Researcher: The target is a bacterial macro domain-containing protein. Its site sets exposed leucines, valines and a tyrosine beside basic side chains, so a binder has to cover greasy surface while accommodating charge.

The target sequence: MHMRIVLGDITKMDTDAIVNTAVSDLSPCPGICSAIFAAADTEELKKACRKIGRCRIGHAVVTPSCGLPSKIIFHVAGAGWYGGVQRERMLLEECYRRALQKALLYNCRTVAVPLIFSGDCHMPRAESIRIAGKVIREFEVRHPDIEVTLVLYQEGVYEMARRLLAQDKPDSTEADVGRSEPEPGKSPNRPSI

The starting minibinder: GLTEEEKIAFVKNILNYKDEDIVKFFSQLTQEEIGDIHHIALKSPKKAKKFREVFQKYLKTLQ

The predicted pose of the binder on its target:
């Protein structure tokens, strides 16, 4: 099973779970987080988040989708990016791992994942894509029955992700081997058989 | 909350606990603590499978 990359709106995905780029107090915040709160039943989602209270950086917590097409939301609190030191990269990788481990724990077959940032993060887009691709590919090797979709909202980011993640194939220079091409505008929410 | 040592000890012995005792234990934990213990359990496929199975039972108690 190959990782899927799609150009689309994560709030429209009807996967079992979607991932939110949260802040530690689980309040609405700019970016994908604000889009999720706005597309959901906003007050219901705020209430669910307040009941949990907090999420430590590098951890994930789960709420109902609160009116979104997905079933549940994995809220991941990410760290800031302050120059790209190794600790920051490892923490972001842990954010992806903890989110995807929730899919195991909650028995999800399909998960939609955005590029994870924290707050006013200035991470280079290419680095963000490489980290996502690394962790998702590692997860899919271990758990091939779970379909993970990397959902990218902007066409430029989507085109960059297609190029960079095709180039990350282990020990292979063959352009066609193992490369996944997403279908723009189509939801990849079908579980693997 | 639980210490890292307590989390490790729980995973070490998870196959010896009754499912209902594990469910009761989960009810006393935050989602983050359950996630930490799950992360440790994932190092062993057999323990990870047991953890997930009992977690599903726990989720049913919340409905």
């Amino acid at each position: 099973m190959h990782m899927r990359i799609v150009l689309g709106d994560i709030t429209k995905m009807d996967t079992d779970a979607i991932v939110n780029t949260a802040v530690s107090d689980l309040s609405p915040c700019p970016g994908i987080c604000s889009a999720i709160f706005a597309a959901a039943d906003t007050e219901e989602l705020k209430k669910a988040c307040r009941k949990i209270g907090r999420c430590r950086i590098g951890h994930a917590v789960v709420t109902p989708s609160c009116g979104l097409p997905s079933k549940i939301i994995f809220h991941v609190a990410g760290a800031g990016w302050y120059g790209g030191v190794q600790r920051e990269r490892m923490l972001l990788e842990e954010c992806y791992r903890r989110a995807l481990q929730k899919a195991l724990l909650y028995n999800c077959r399909t998960v939609a994942v955005p590029l994870i940032f924290s707050g006013d993060c200035h991470m280079p887009r290419a680095e963000s894509i490489r980290i996502a691709g690394k962790v998702i590919r590692e997860f899919e090797v271990r758990h091939p029955d779970i379909e993970v979709t990397l959902v990218l909202y902007q066409e430029g980011v989507y085109e960059m992700a297609r190029r960079l993640l095709a180039q990350d194939k282990p020990d292979s220079t063959e352009a066609d081997v193992g490369r996944s091409e997403p279908e723009p505008g189509k939801s990849p929410n079908r579980p693997s058989i | 909350g639980l210490t890292e040592e307590e989390k490790i000890a729980f995973v070490k012995n998870i196959l010896n606990y009754k499912d209902e005792d594990i469910v009761k234990f989960f009810s006393q934990l935050t989602q983050e603590e359950i996630g930490d213990i799950h992360h440790i359990a994932l190092k062993s496929p057999k323990k990870a499978k047991k953890f997930r199975e009992v977690f599903q039972k726990y989720l049913k108690t919340l409905q």

Modeller: All structures and outcomes here are computed, not measured. The binder meets the site with its third and fourth helices.

Researcher: What do aspartate in place of Glu32 and tyrosine in place of Phe55 do to the interaction?

Modeller: They are predicted to loosen it greatly, leaving no reliable pose. Glu32 lies against the target's Cys55, Arg56 and His59 and hydrogen-bonds to Arg56's backbone, while Phe55 covers its Leu105 and Tyr106. Shorter reach or the added hydroxyl could be responsible.

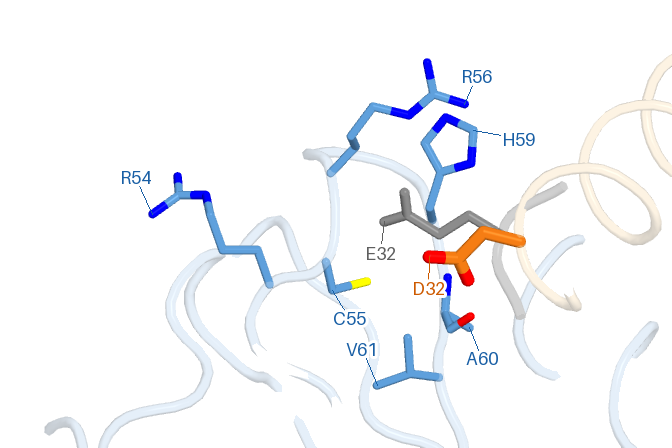
Aspartate replacing Glu32 near target Arg56 and His59, with the old side chain gray, the new orange and the target blue. Throughout, dashed lines are the polar contacts of just the one model drawn; the discussion ignores those that don't recur across predictions.

Researcher: Would proline in place of Glu32 and leucine in place of Phe55 hurt the grip?

Modeller: Yes, severely, in the model, with no dependable placement. Proline removes the acid and can strain the third helix, and leucine offers less covering surface.

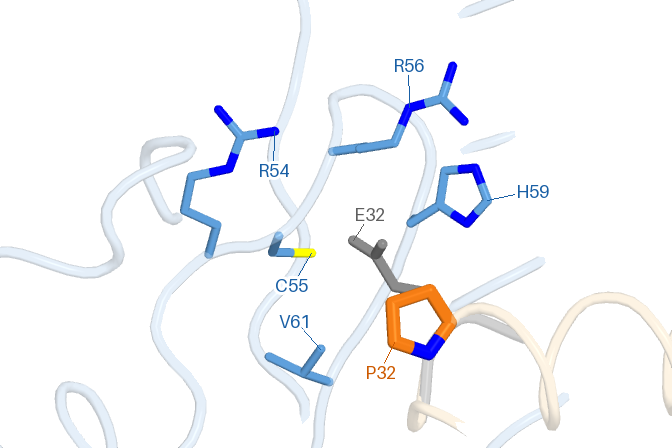
Proline replacing Glu32, overlaid on the earlier pose near target Arg56.

Researcher: How do leucine in place of His38 and glutamate in place of Phe55 affect recognition?

Modeller: Predicted recognition suffers badly, and the pose becomes uncertain. His38 rests on the target's Gln101, Leu104 and Leu105. Losing its ring may matter, as may putting a charge against Leu105.

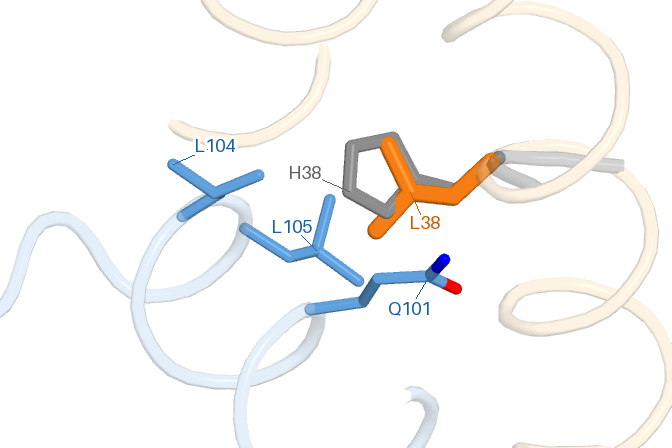
Leucine replacing His38, overlaid on the earlier pose near target Leu104 and Leu105.

Researcher: Do serine in place of His39 and aspartate in place of Ser44 reduce affinity?

Modeller: No, predicted affinity increases, making this the best design so far, and both edits carry forward. His39 touches the target's Arg98 and hydrogen-bonds to its Gln101, whereas serine only grazes them. Position 44, in a loop, makes no lasting contact either way, so the contacts don't explain the gain.

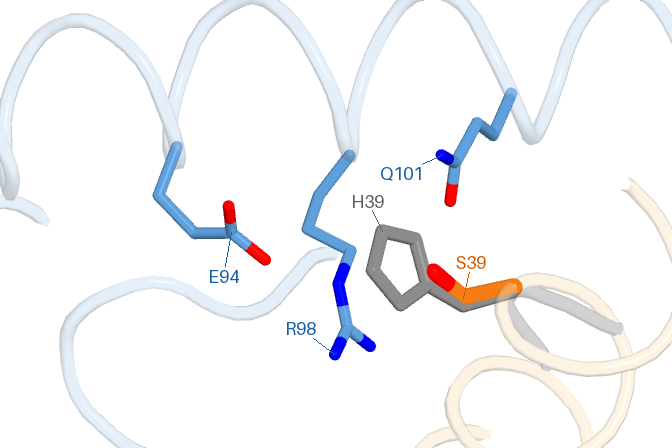
Serine replacing His39 near target Arg98 and Gln101.

Researcher: Are threonines in place of Glu32 and Arg52 beneficial?

Modeller: No, they are predicted to be very detrimental, with no trustworthy pose. Arg52 reaches from the fourth helix to the target's leucines. Threonine is short and suits helices poorly, so both ends of the interface may suffer.

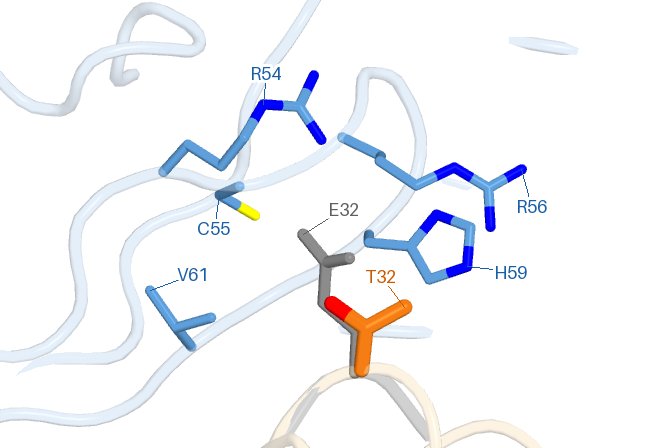
Threonine replacing Glu32, overlaid on the earlier pose near target Arg56.

Researcher: Describe the affinity change with leucine in place of His38 and glutamate in place of Ser39.

Modeller: Predicted affinity falls sharply. Leu38 keeps the target's leucines but loses its Gln101, which Glu39 now hydrogen-bonds. The binder shifts, and its Gln31 leaves the target's Val61 and Val62 for Lys102, Leu105 and Tyr106, apparently a poor trade.

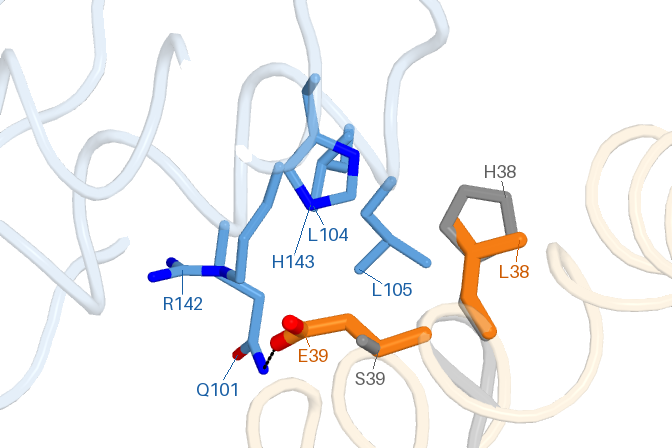
Leucine replacing His38 and glutamate replacing Ser39 near target Gln101 and Leu104, with the old binder overlaid on the new pose.

Researcher: What do leucine in place of Phe51 and arginine in place of Gln56 do?

Modeller: The modelled interaction loosens greatly, and no clear pose emerges. Phe51 sits on the target's Leu105, and Gln56 hydrogen-bonds to that residue's backbone. Either fit may be spoiled.

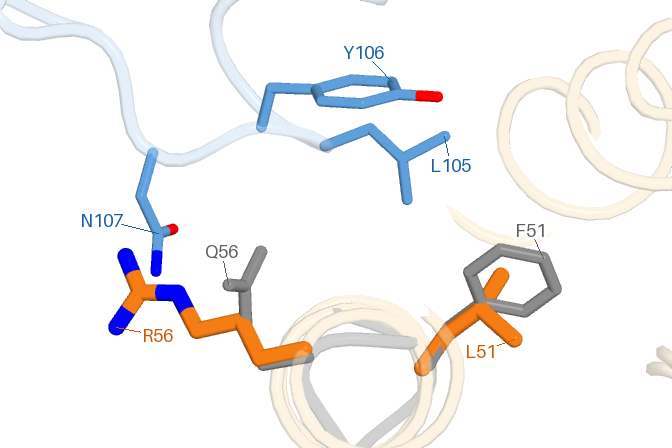
Leucine replacing Phe51 and arginine replacing Gln56, overlaid on the earlier pose near target Leu105 and Asn107.

Researcher: Would aspartate in place of Glu32 and glutamine in place of Ser39 hurt the grip?

Modeller: Yes, predicted binding weakens. Asp32 keeps glutamate's contacts, and Gln39 merely brushes the target. However, the binder's Gln31 loses its backbone hydrogen bond to the target's Lys102, perhaps because the helix sits differently.

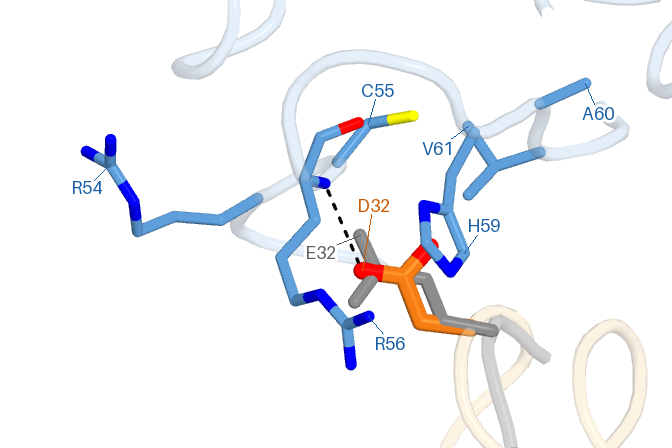
Aspartate replacing Glu32 near target Cys55, Arg56 and His59.

Researcher: How do lysine in place of Glu4 and phenylalanine in place of His38 affect recognition?

Modeller: Predicted recognition improves, and both edits join the best design so far. Position 4, in the first helix, has no stable target contact. Phe38 meets the target's Gln101, Leu104 and Leu105 just as histidine does. A less polar ring plausibly suits those leucines, though the two edits aren't separated.

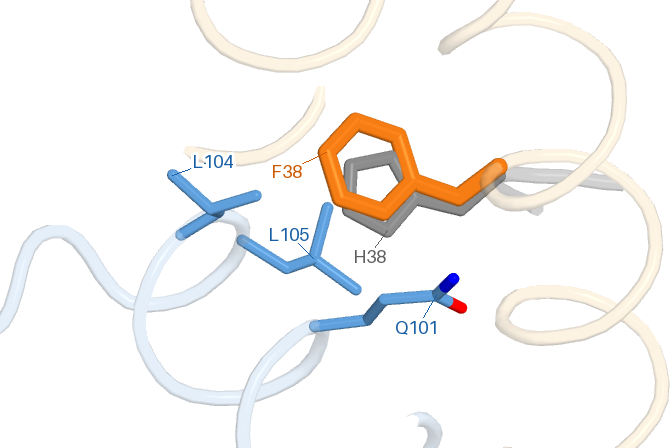
Phenylalanine replacing His38 near target Gln101, Leu104 and Leu105.

Researcher: Do isoleucine in place of Glu32 and arginine in place of Gly35 reduce affinity?

Modeller: Yes, predicted affinity drops steeply, with no reliable pose. Glu32 by now has a salt bridge to the target's Arg56, which isoleucine cannot form. Gly35 skims the target's Arg98 and Lys102, where arginine would probably be crowded and repelled.

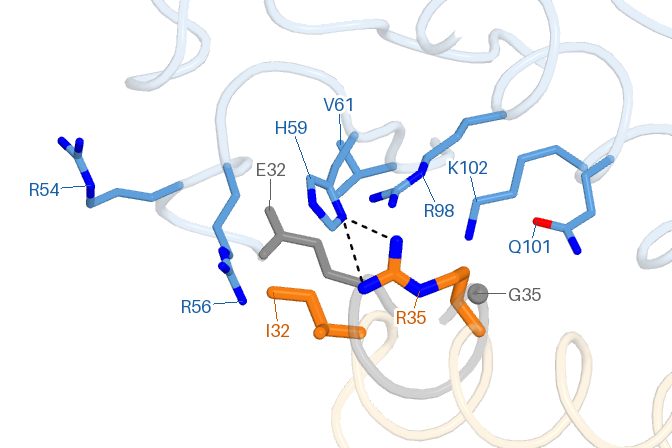
Isoleucine replacing Glu32 and arginine replacing Gly35 near target Arg56, Arg98 and Lys102.

Researcher: Are alanine in place of Lys47 and serine in place of Thr61 beneficial?

Modeller: No, they are predicted to be detrimental. Neither fourth-helix position holds a target contact before or after, so the interface offers no explanation.

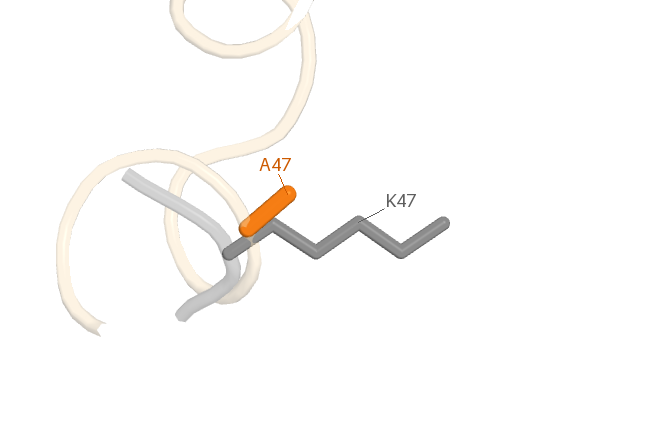
Alanine replacing Lys47, with no target residue close enough to draw.

Researcher: How does affinity change with lysine in place of Gln31 and alanine in place of Gly35?

Modeller: Predicted affinity falls sharply, and the placement is uncertain. Gln31 lies on the target's Val61 and Val62 and hydrogen-bonds to Val62's backbone. Lysine may not reproduce that bond, and even a methyl at 35 might crowd the site.

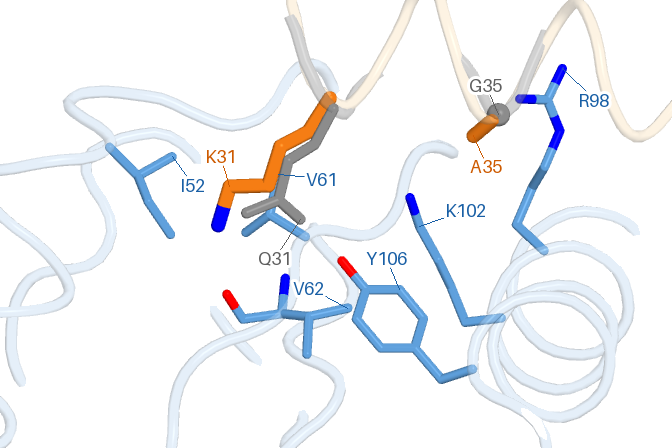
Lysine replacing Gln31 and alanine replacing Gly35, overlaid on the earlier pose near target Val62 and Lys102.

Researcher: What do isoleucine in place of Leu42 and lysine in place of Gln56 do?

Modeller: They loosen the modelled interaction greatly. Ile42 retains leucine's contacts with the target's Gln101 and Leu104. Lys56 loses the hydrogen bond to its Leu105 backbone and hardly reaches its Asn107, which seems the likelier cause.

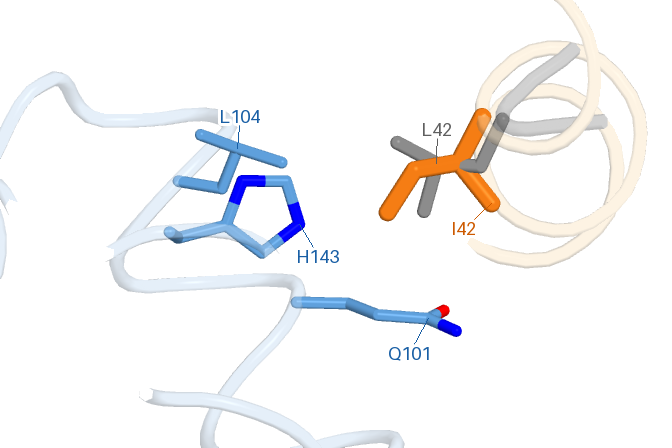
Isoleucine replacing Leu42 near target Gln101 and Leu104.

Researcher: Would aspartate in place of Glu32 and glutamate in place of Ser39 hurt the grip?

Modeller: Yes, predicted binding weakens greatly. Asp32 still pairs with the target's Arg56 but leaves its Cys55. Glu39 gains a salt bridge to the target's Arg98, yet approaches its Glu94, where repulsion may offset the benefit. The binder's Gln31 again loses its bond to the target's Lys102.

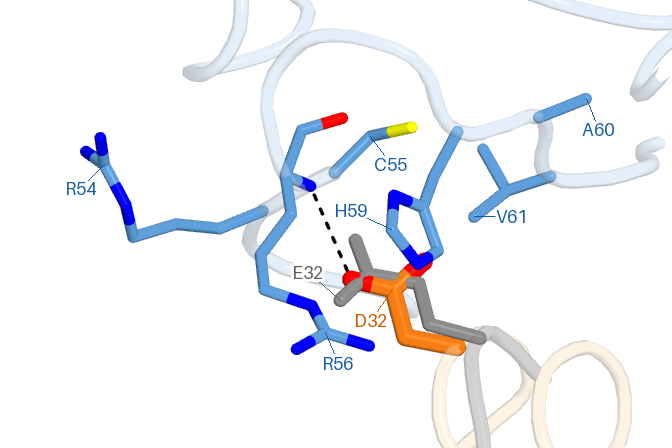
Aspartate replacing Glu32 near target Cys55 and Arg56.

Researcher: How do alanines in place of Glu32 and Gly35 affect recognition?

Modeller: Predicted recognition suffers badly, with no dependable pose. Alanine favors helices, but at 32 it cannot pair with the target's Arg56, and at 35 it may lack room.

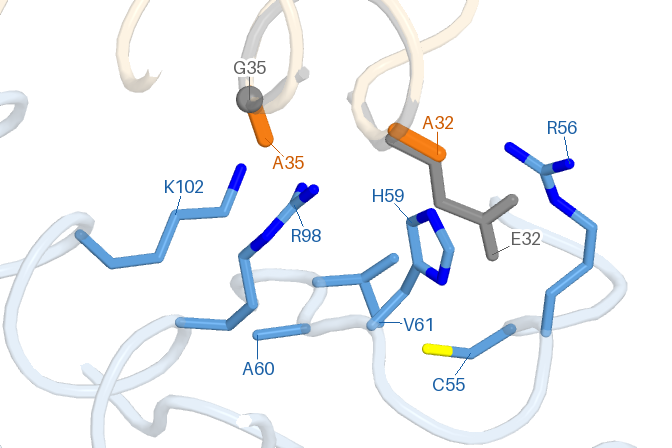
Alanines replacing Glu32 and Gly35, overlaid on the earlier pose near target Arg56 and Arg98.

Researcher: Do glutamine in place of Arg52 and phenylalanine in place of Gln56 reduce affinity?

Modeller: Yes, predicted affinity drops steeply. Arg52 hydrogen-bonds to the target's Asn107 and Leu104 backbone, while Gln52 only grazes Leu104. Phe56 loses the bond to the target's Leu105 and makes no lasting contact. This edge of the site seems to need polar partners with enough reach.

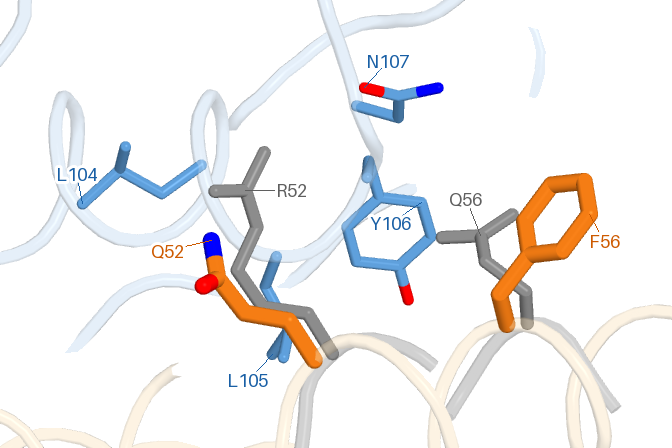
Glutamine replacing Arg52 and phenylalanine replacing Gln56 near target Leu104, Leu105 and Asn107.

Researcher: Are isoleucine in place of Leu42 and valine in place of Phe51 beneficial?

Modeller: No, they are predicted to be very detrimental, leaving no clear pose. Both are greasy, but their early branching, and valine's small size, may leave the target's leucines poorly covered.

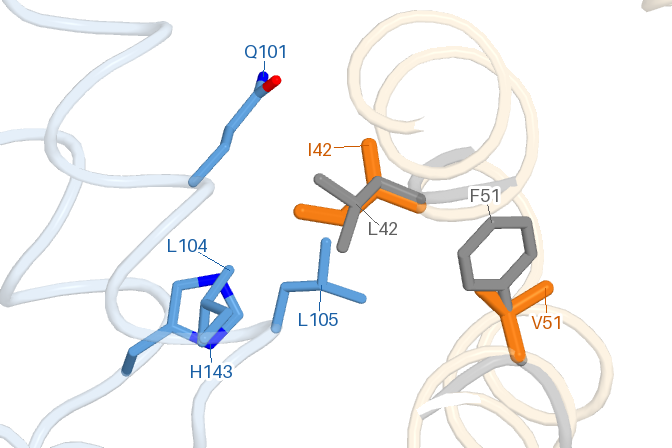
Isoleucine replacing Leu42 and valine replacing Phe51, overlaid on the earlier pose near target Leu104 and Leu105.

Researcher: Describe the affinity change with arginine in place of Glu32 and methionine in place of Phe51.

Modeller: Predicted affinity falls sharply, with no trustworthy placement. Arginine would face the target's Arg56 with like charge, and flexible methionine may cover its Leu105 less well than a ring.

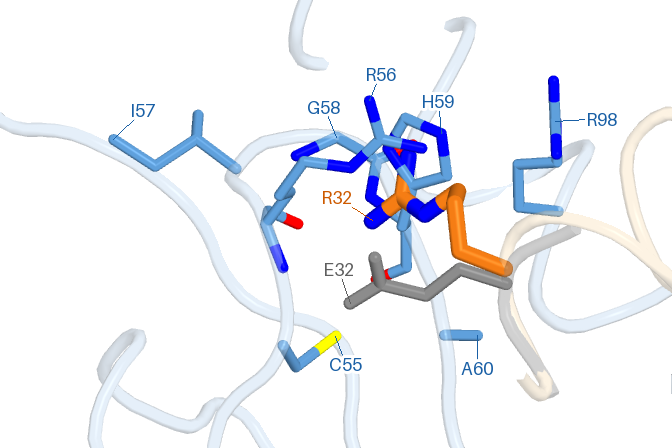
Arginine replacing Glu32, overlaid on the earlier pose near target Arg56 and His59.

Researcher: Which design is best overall?

Modeller: The one from the ninth step, carrying Lys4, Phe38, Ser39 and Asp44. It is predicted to bind far better than the start, with a confidently modelled interface.

Its sequence: GLTKEEKIAFVKNILNYKDEDIVKFFSQLTQEEIGDIFSIALKDPKKAKKFREVFQKYLKTLQ

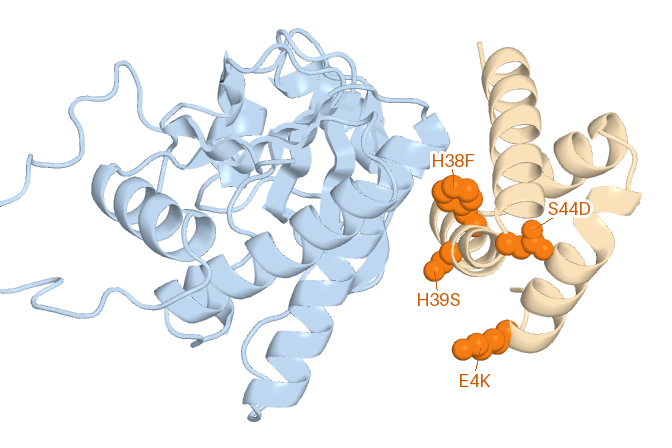
The final complex, with the target pale blue, the binder pale orange and the changed side chains as orange spheres.

Researcher: What does this target want from a binder?

Modeller: The predictions favor a nonpolar cover for the target's Leu104, Leu105 and Tyr106, supplied by the binder's Phe38, Leu42, Phe51, Phe55 and Leu59. They favor acids at binder positions 32 and 36, facing the target's Arg56 and Arg98, with glutamate at 32. The binder's Gln31, Arg52 and Gln56 secure the edges by hydrogen-bonding to the target's backbone, and glycine at 35 and serine at 39 keep the middle small.

Every step changes two residues, so individual effects remain inferences. Still, the predictions argue against shortening or removing the acid at 32, enlarging 35 or 39, giving up the phenylalanine rings, or replacing the side chains that bond to the target's backbone.